Designing a Minibinder Against a Spartinivicinus Transposase

A protein surface that mixes positive charges, small polar groups and an exposed tryptophan poses an awkward chemical problem. A partner must cover the nonpolar parts while replacing the hydrogen bonds that the polar parts made with water. Such a site, built from helices and adjoining loops on a transposase family protein from Spartinivicinus, was the target of a 74-residue minibinder.

Target sequence: MYDVDLFSKLLSLEHPWYIPAVHVDEQKRLIYIFIDFKDEAHFSCPICGESCSRYDKRTRKWRHLDTCDFKTYITAMVPRVNCSNHGCHSLMVDWANPRSRFTTSFEERVAEFSERYPIASLSRKFAISWTAVNNIVKRLAQQPNFG

Starting binder sequence: NKIVDFLKKLRKNPKELSKVEKIFTKEFMKKVRKKLKKKGEEEDDENTDKAAEEVFKENPEFKEVKDALMELAQ

The two are predicted to dock like this:
């Protein structure tokens, strides 16, 4: 469908990820983008990189950038893998940081305004919690911590 | 609440209001992180939101300040 193809391109979605469906709720002005992965996909341990079997998959949800004033969410089946050396771990997705409820695109948009606007204004503008604004700004102001 | 009345007097002074917001956020997040640490939970967005709601419930004065700051920010 055209909506699936459009969002797949806008998200730069690559194998093994794909969009089986997009749901538009016109009354609530919401868009849900569903993401899944191909059954033949190969997974690696996020710690050591060794090939792993899939343990299960869990549904997760992220707030994405608005689409034509519709609040837009990504819902995805995220695999957990079972590493013989490191146990069970959730895989990383391309569109969000591991601990975030927001896509990186959404976080970058919020951070764009963080120097000019107070937390209260950002919380209102993006319709997200005070702690969410604080955490987004903090994550993007810091480099990844390796130590 | 004298703190809320003070904040309302700052409506036309956004630089001072921003300073108050930063101080409030720092103290509020201290309580949130302390609650997460006691629970042994990771500081991810989901756990943080849950802890923040608990902090507001246990400390209603923080909720009043946040609500005032939200009202004053247009």

All structures and binding changes described here came from computational prediction, not from measurement.

In the starting model, the binder's second and fourth helices lay against the target's Trp130 and the region from Pro118 to Arg124. Its third helix and the loop before it brought acidic side chains to the target's Arg99, Arg101 and Arg139. Each trial mutated the reference, the best design up to that point, and was compared with it. Mutated positions always belong to the binder.

Trial 1 made the mutation Ala73Arg, which was predicted to diminish binding. Ala73, just beyond the fourth helix, had rested against the target's Ala120 and Ser121. Arginine reached Pro118 and Ala120 and made a backbone hydrogen bond with Ser121, but the binder's Glu21 lost touch with Pro118 and its Thr25 with Ile119. The long side chain may have disturbed its neighbors' fit.

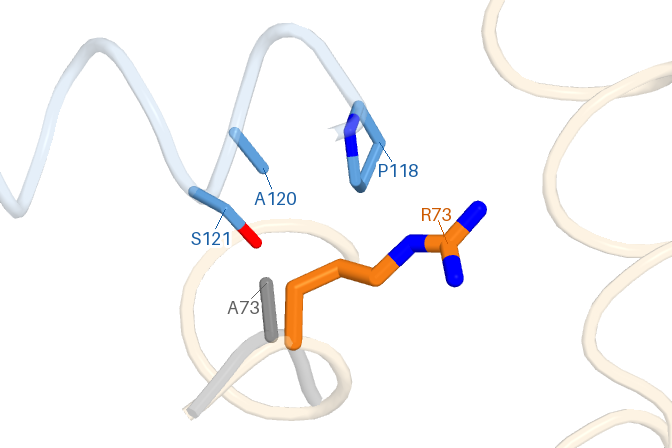
Ala73Arg beside the target's Pro118, Ala120 and Ser121, with the old side chain gray, the new one orange and target residues blue. The close-ups each come from a single predicted structure, whose polar contacts are dashed; the text goes by what most predictions agree on, which may be fewer bonds.

Trial 2, Glu21Leu, gave a large predicted loss. Glu21, in the second helix, had lain against the target's Pro118, Ile119 and Trp130 while hydrogen bonding to the backbone of Ile119 and Ala120. These two residues begin a helix, where exposed backbone NH groups suit a carboxylate. Leucine cannot accept hydrogen bonds, which may be why no reliable binding arrangement emerged.

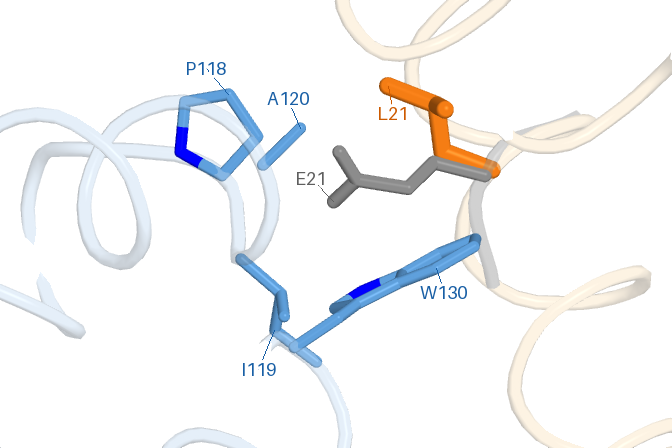
Glu21Leu with the target's Pro118, Ile119, Ala120 and Trp130.

In trial 3, Glu21Trp was computed to be strongly unfavorable. The model could not place this binder with confidence. An indole offers ample nonpolar surface, but it presumably could not replace the glutamate's bonds to the target backbone.

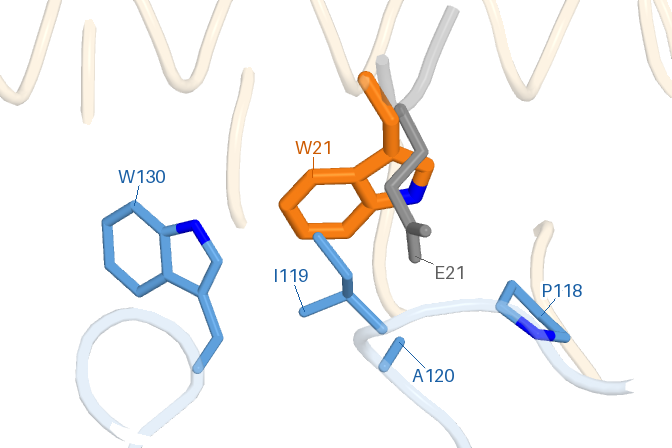
Glu21Trp near Pro118, Ile119, Ala120 and Trp130 of the target.

Trial 4 paired Asp45Asn with Glu46Ala and produced a far poorer predicted binder, with no dependable pose. In the third helix, Asp45 had formed a salt bridge with the target's Arg139 and hydrogen bonds with Asn135 and the backbone of Arg99 and Arg101, despite lying near the acidic Glu107. Glu46 had only grazed Arg101. Removing two negative charges beside these arginines was a plausible cause, though the mutations were not tested apart.

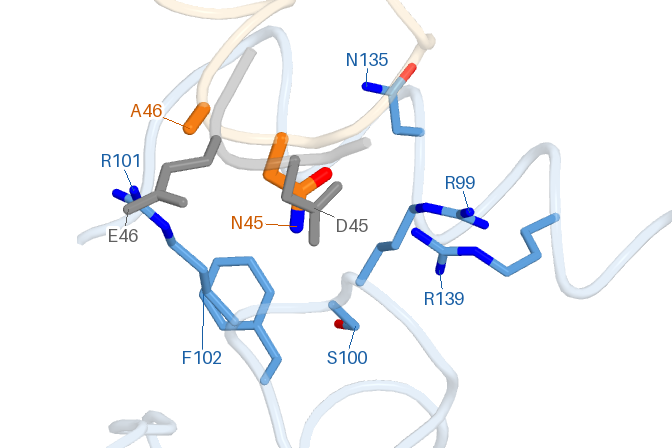
Asp45Asn and Glu46Ala with the target's Arg99 to Phe102, Asn135 and Arg139.

Trial 5 combined Thr25Gln and Phe28Leu, both in the second helix, and was predicted to impair binding severely. Thr25 had touched the target's Ile119 and Asn134 and hydrogen bonded to Trp130, while Phe28 had covered Thr131. The variant's placement was uncertain, and either the longer polar side chain or the missing ring could have spoiled the fit.

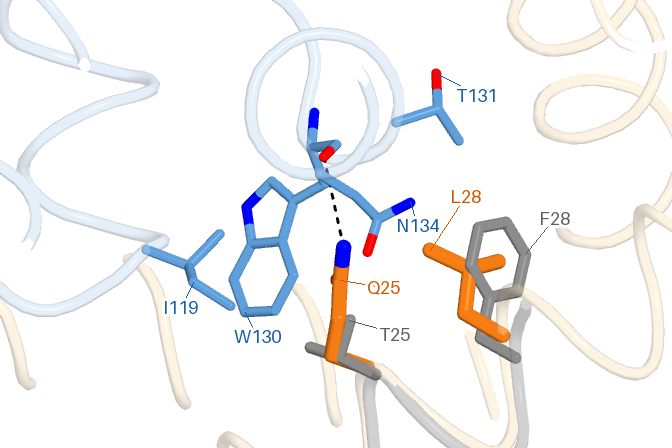
Thr25Gln and Phe28Leu facing the target's Ile119, Trp130, Thr131 and Asn134.

Trial 6, Phe24His with Ala52Ser, brought a predicted loss. Histidine in the second helix still met the target's Trp130, and serine in the third brushed Thr131 as alanine had. Around Trp130, the binder's Thr25 traded its hydrogen bond for simple contact, Phe28 moved in and Glu21 drew away. Both replacements were more polar and perhaps covered this patch less well.

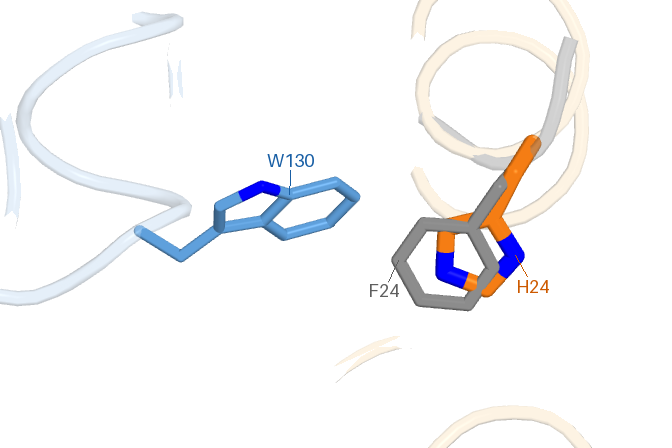
Phe24His next to the target's Trp130.

In trial 7, Glu21Leu together with Met29Glu was computed to be very unfavorable, and no trustworthy complex formed. Met29, in the second helix, had contacted the target's Thr131. Since Glu21Leu alone had given a similar result, the trial showed only that a glutamate at position 29 did not rescue it.

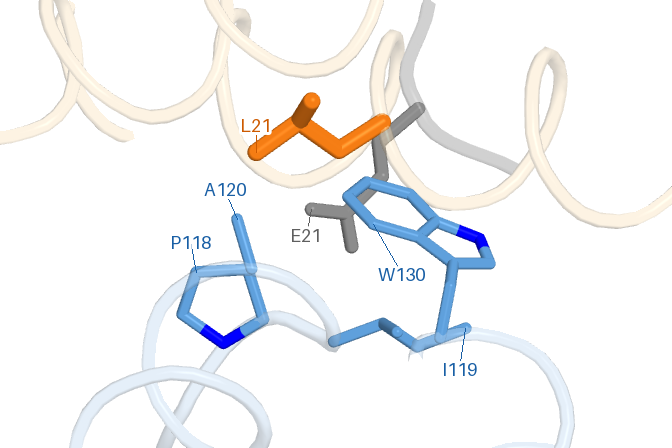
Glu21Leu by the target's Pro118, Ile119, Ala120 and Trp130, with the variant superimposed on the earlier design's pose.

Trial 8 introduced Glu21Phe, which was predicted to diminish binding sharply. The binder again lacked a well-defined position. Like leucine and tryptophan, phenylalanine would leave the target's Ile119 and Ala120 backbone without the carboxylate partner, suggesting that nonpolar bulk was no substitute.

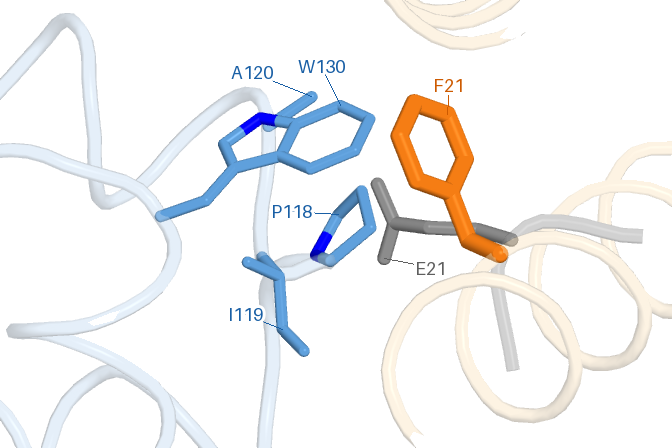
Glu21Phe alongside the target's Pro118, Ile119, Ala120 and Trp130.

Trial 9, Glu21Arg with Lys66Phe, yielded a much poorer predicted binder whose pose was unresolved. Arginine reversed the charge at position 21 and put hydrogen bond donors where an acceptor had been. Lys66, in the fourth helix, had lain against the target's Trp130, but the effect of replacing it could not be separated.

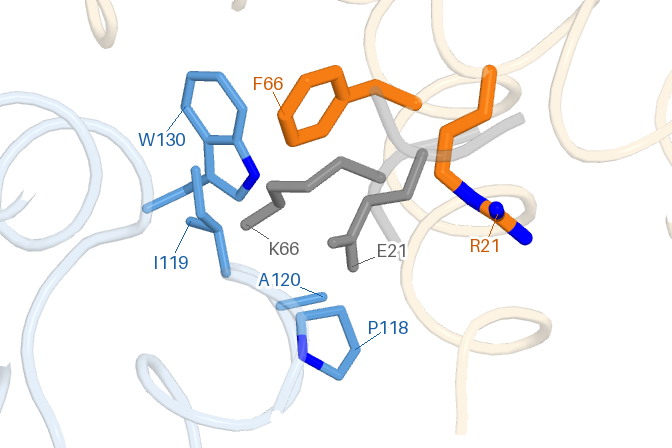
Glu21Arg and Lys66Phe around the target's Pro118, Ile119, Ala120 and Trp130.

Trial 10 joined Glu42Tyr to Lys66Asn, for a large predicted loss. Tyrosine removed the charge with which Glu42, in the loop before the third helix, had paired with the target's Arg99. Asparagine lacked lysine's long carbon chain for covering Trp130. With no credible complex to inspect, either could have been responsible.

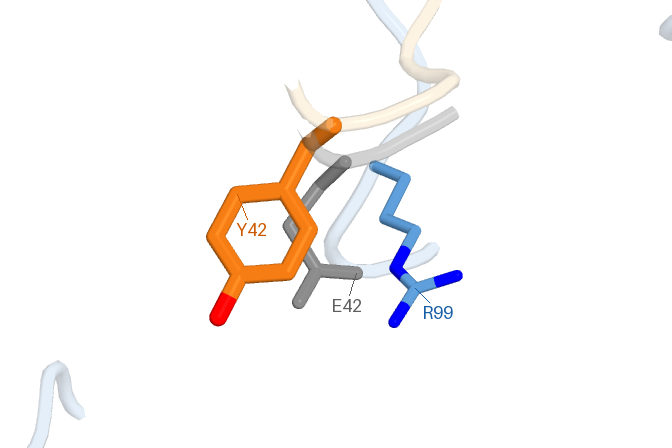
Glu42Tyr near the target's Arg99.

In trial 11, Asp49Glu left predicted binding essentially unchanged. This third-helix position kept its salt bridge to the target's Arg101 but gave up hydrogen bonds to Ser129 and Thr131. Nearby contacts shifted, with the binder's Thr25 losing its bond to Trp130, Phe28 reaching that ring and Thr48 reaching Asn135. The retained charge and new contacts may have offset the losses. The starting design remained the reference.

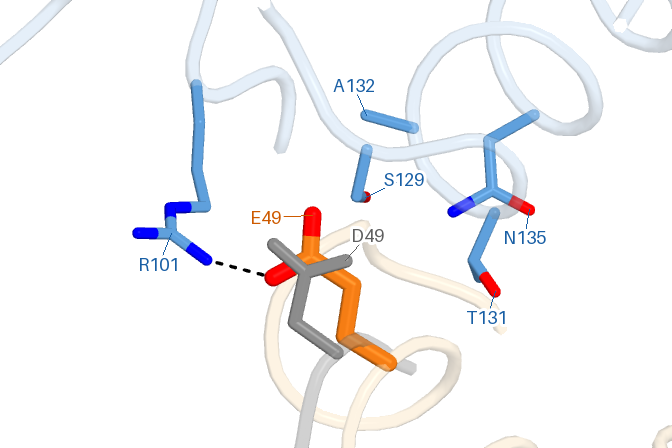
Asp49Glu among the target's Arg101, Ser129, Thr131, Ala132 and Asn135.

Trial 12, Leu69Val, was predicted to impair binding greatly. Leu69 had extended from the fourth helix onto the target's Trp130, and without it the model found no convincing pose. Valine is shorter and its branching suits helices less well, so it may have left a gap or unsettled the helix.

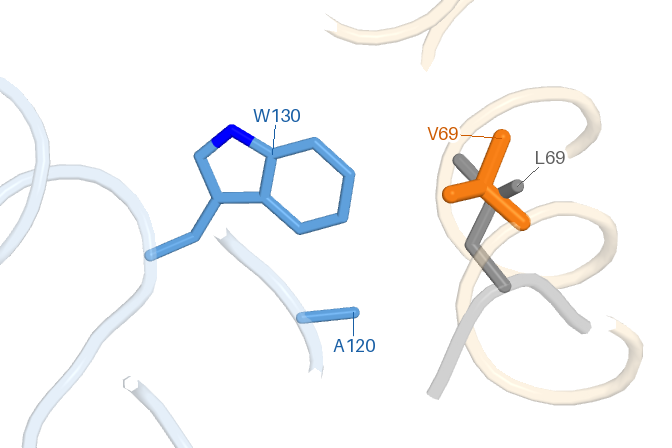
Leu69Val with the target's Ala120 and Trp130.

Trial 13, Gln74Leu, was predicted to boost binding. The glutamine at the binder's C-terminus had made no lasting contact with the target, whereas leucine settled against Arg124. Arginine has a nonpolar stem beneath its charged tip, which probably gave leucine a suitable surface. This variant became the reference.

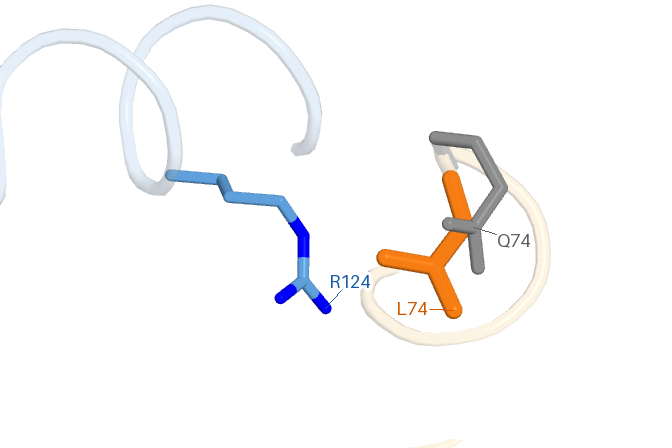
Gln74Leu beside the target's Arg124.

Trial 14 added Glu71Trp and Ala73Leu and was computed to be strongly unfavorable. Glu71, in the fourth helix, had skimmed the target's Arg124, but tryptophan found no consistent partner. Leu73 traded Ser121 for Pro118, kept Ala120 and made a backbone hydrogen bond with Arg124. Farther off, the binder's contacts around Trp130 were rearranged, and Phe28 left Thr131. As in trial 1, bulk at position 73 may have shifted the binder, although the tryptophan could have contributed.

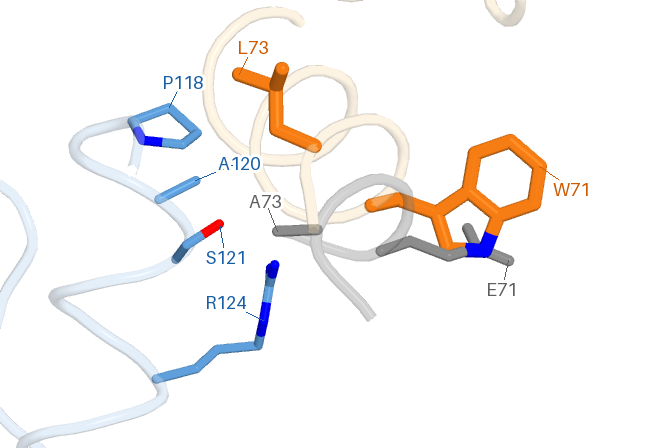
Glu71Trp and Ala73Leu with the target's Pro118, Ala120, Ser121 and Arg124.

Trial 15, Glu21Val with Glu42Trp, led to a steep predicted loss and an ill-defined complex. It removed both the carboxylate that bonded to the target's Ile119 and Ala120 and the one paired with Arg99. Earlier results suggested that the change at position 21 could have sufficed.

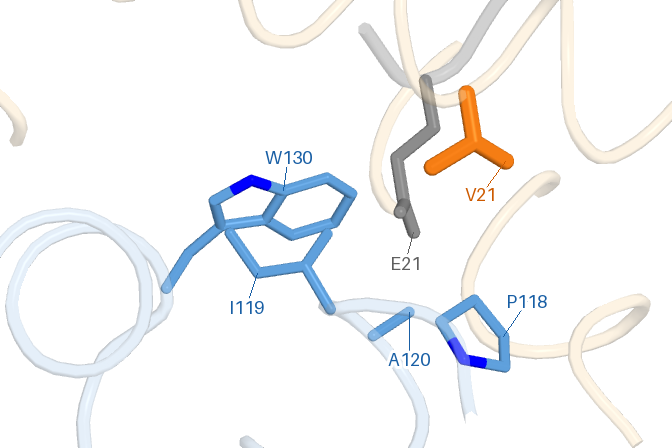
Glu21Val opposite the target's Pro118, Ile119, Ala120 and Trp130.

Trial 16, Phe28Tyr with Thr48Leu, gave a better predicted binder. Where phenylalanine had simply covered the target's Thr131, tyrosine lay against Trp130 and hydrogen bonded to both the side chain and backbone of Thr131. In the third helix, Leu48 only brushed Thr131 and Asn135, whereas threonine had rested on Thr131. The binder's Ala52 closed onto Thr131 as Met29 withdrew, and hydrogen bonds from Asp45 to Asn135 and Asp49 to Thr131 disappeared. The new hydroxyl was an attractive explanation, but neither mutation was isolated. Both joined Leu74 in the new reference.

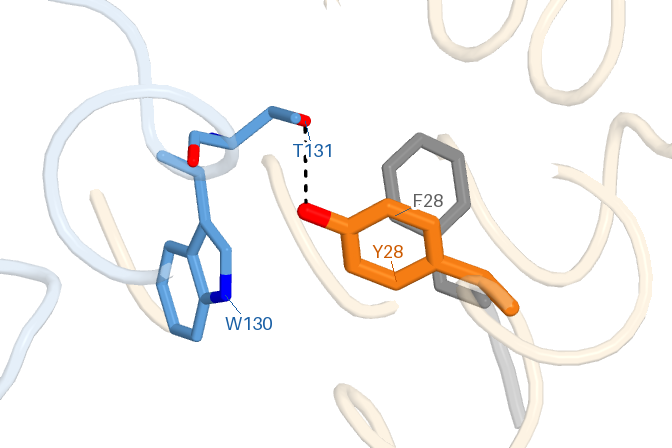
Phe28Tyr at the target's Trp130 and Thr131.

In trial 17, Glu21Ser was predicted to diminish binding. Serine kept contact with the target's Trp130 but lost Pro118, Ile119 and the backbone hydrogen bonds, and the binder's Asp49 let go of Ser129. Serine was probably too short to stand in for glutamate. The loss was milder than with other replacements here, though the reference also differed.

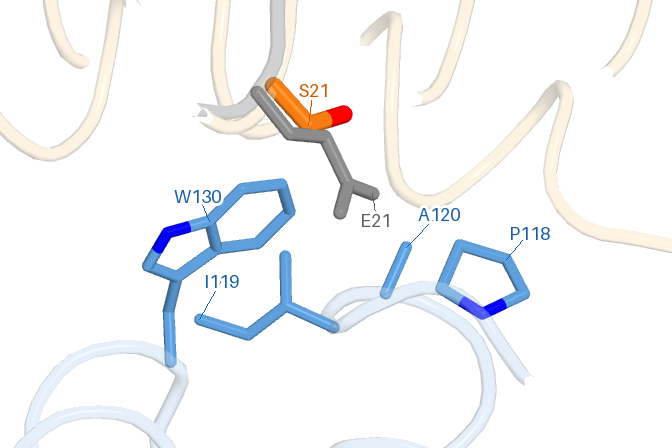
Glu21Ser with the target's Pro118, Ile119, Ala120 and Trp130.

Trial 18 combined Met29Leu and Glu42Leu and was computed to be unfavorable. Position 29 had only glancing contacts near the target's Thr131 and Asn134, before and after. Leu42 touched Arg99 but could not form a salt bridge, and the binder's Ala52 slipped off Thr131. The lost charge pair was a likely, though unproven, cause.

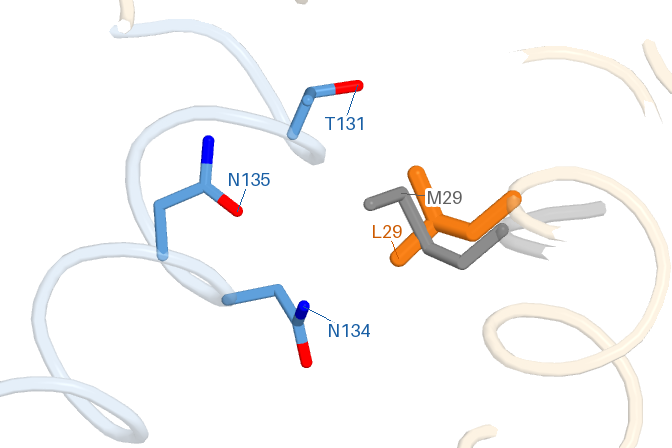
Met29Leu near the target's Thr131, Asn134 and Asn135.

The best design overall came from trial 16 and carried Phe28Tyr, Thr48Leu and Gln74Leu. It was a far better predicted binder than the start, with a confidently modelled interface, although Leu74's contact with the target's Arg124 was no longer prominent.

Final binder sequence: NKIVDFLKKLRKNPKELSKVEKIFTKEYMKKVRKKLKKKGEEEDDENLDKAAEEVFKENPEFKEVKDALMELAL

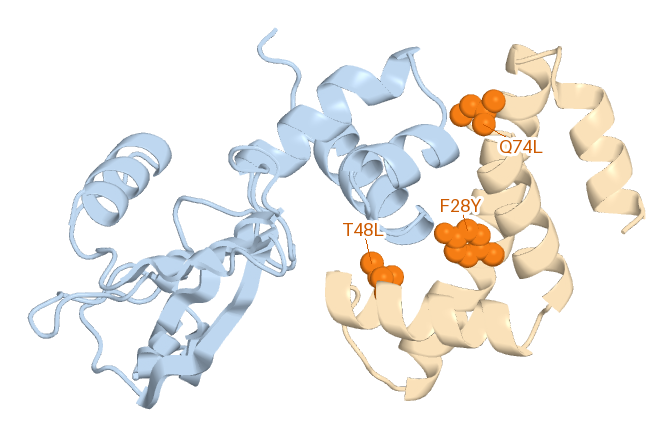
The final complex, with the target pale blue, the binder pale orange and side chains that differ from the start as orange spheres.

For this target, the predictions favored above all a glutamate at binder position 21, reaching the target backbone at Ile119 and Ala120. They also favored close cover of the target's Trp130 by the binder's Phe24, Leu69, Met70 and the carbon chain of Lys66, with Thr25 supplying a hydrogen bond. Tyrosine at 28, able to bond to Thr131, was favored in company with leucine at 48, as was leucine at the C-terminus. Facing the target's arginines, the preferred designs kept acids at 42, 45 and 49, with either aspartate or glutamate serving at 49. The predictions argued against replacing Glu21, shortening Leu69 or enlarging Ala73 and, on less direct evidence, against removing those acids or making positions 24 and 52 more polar.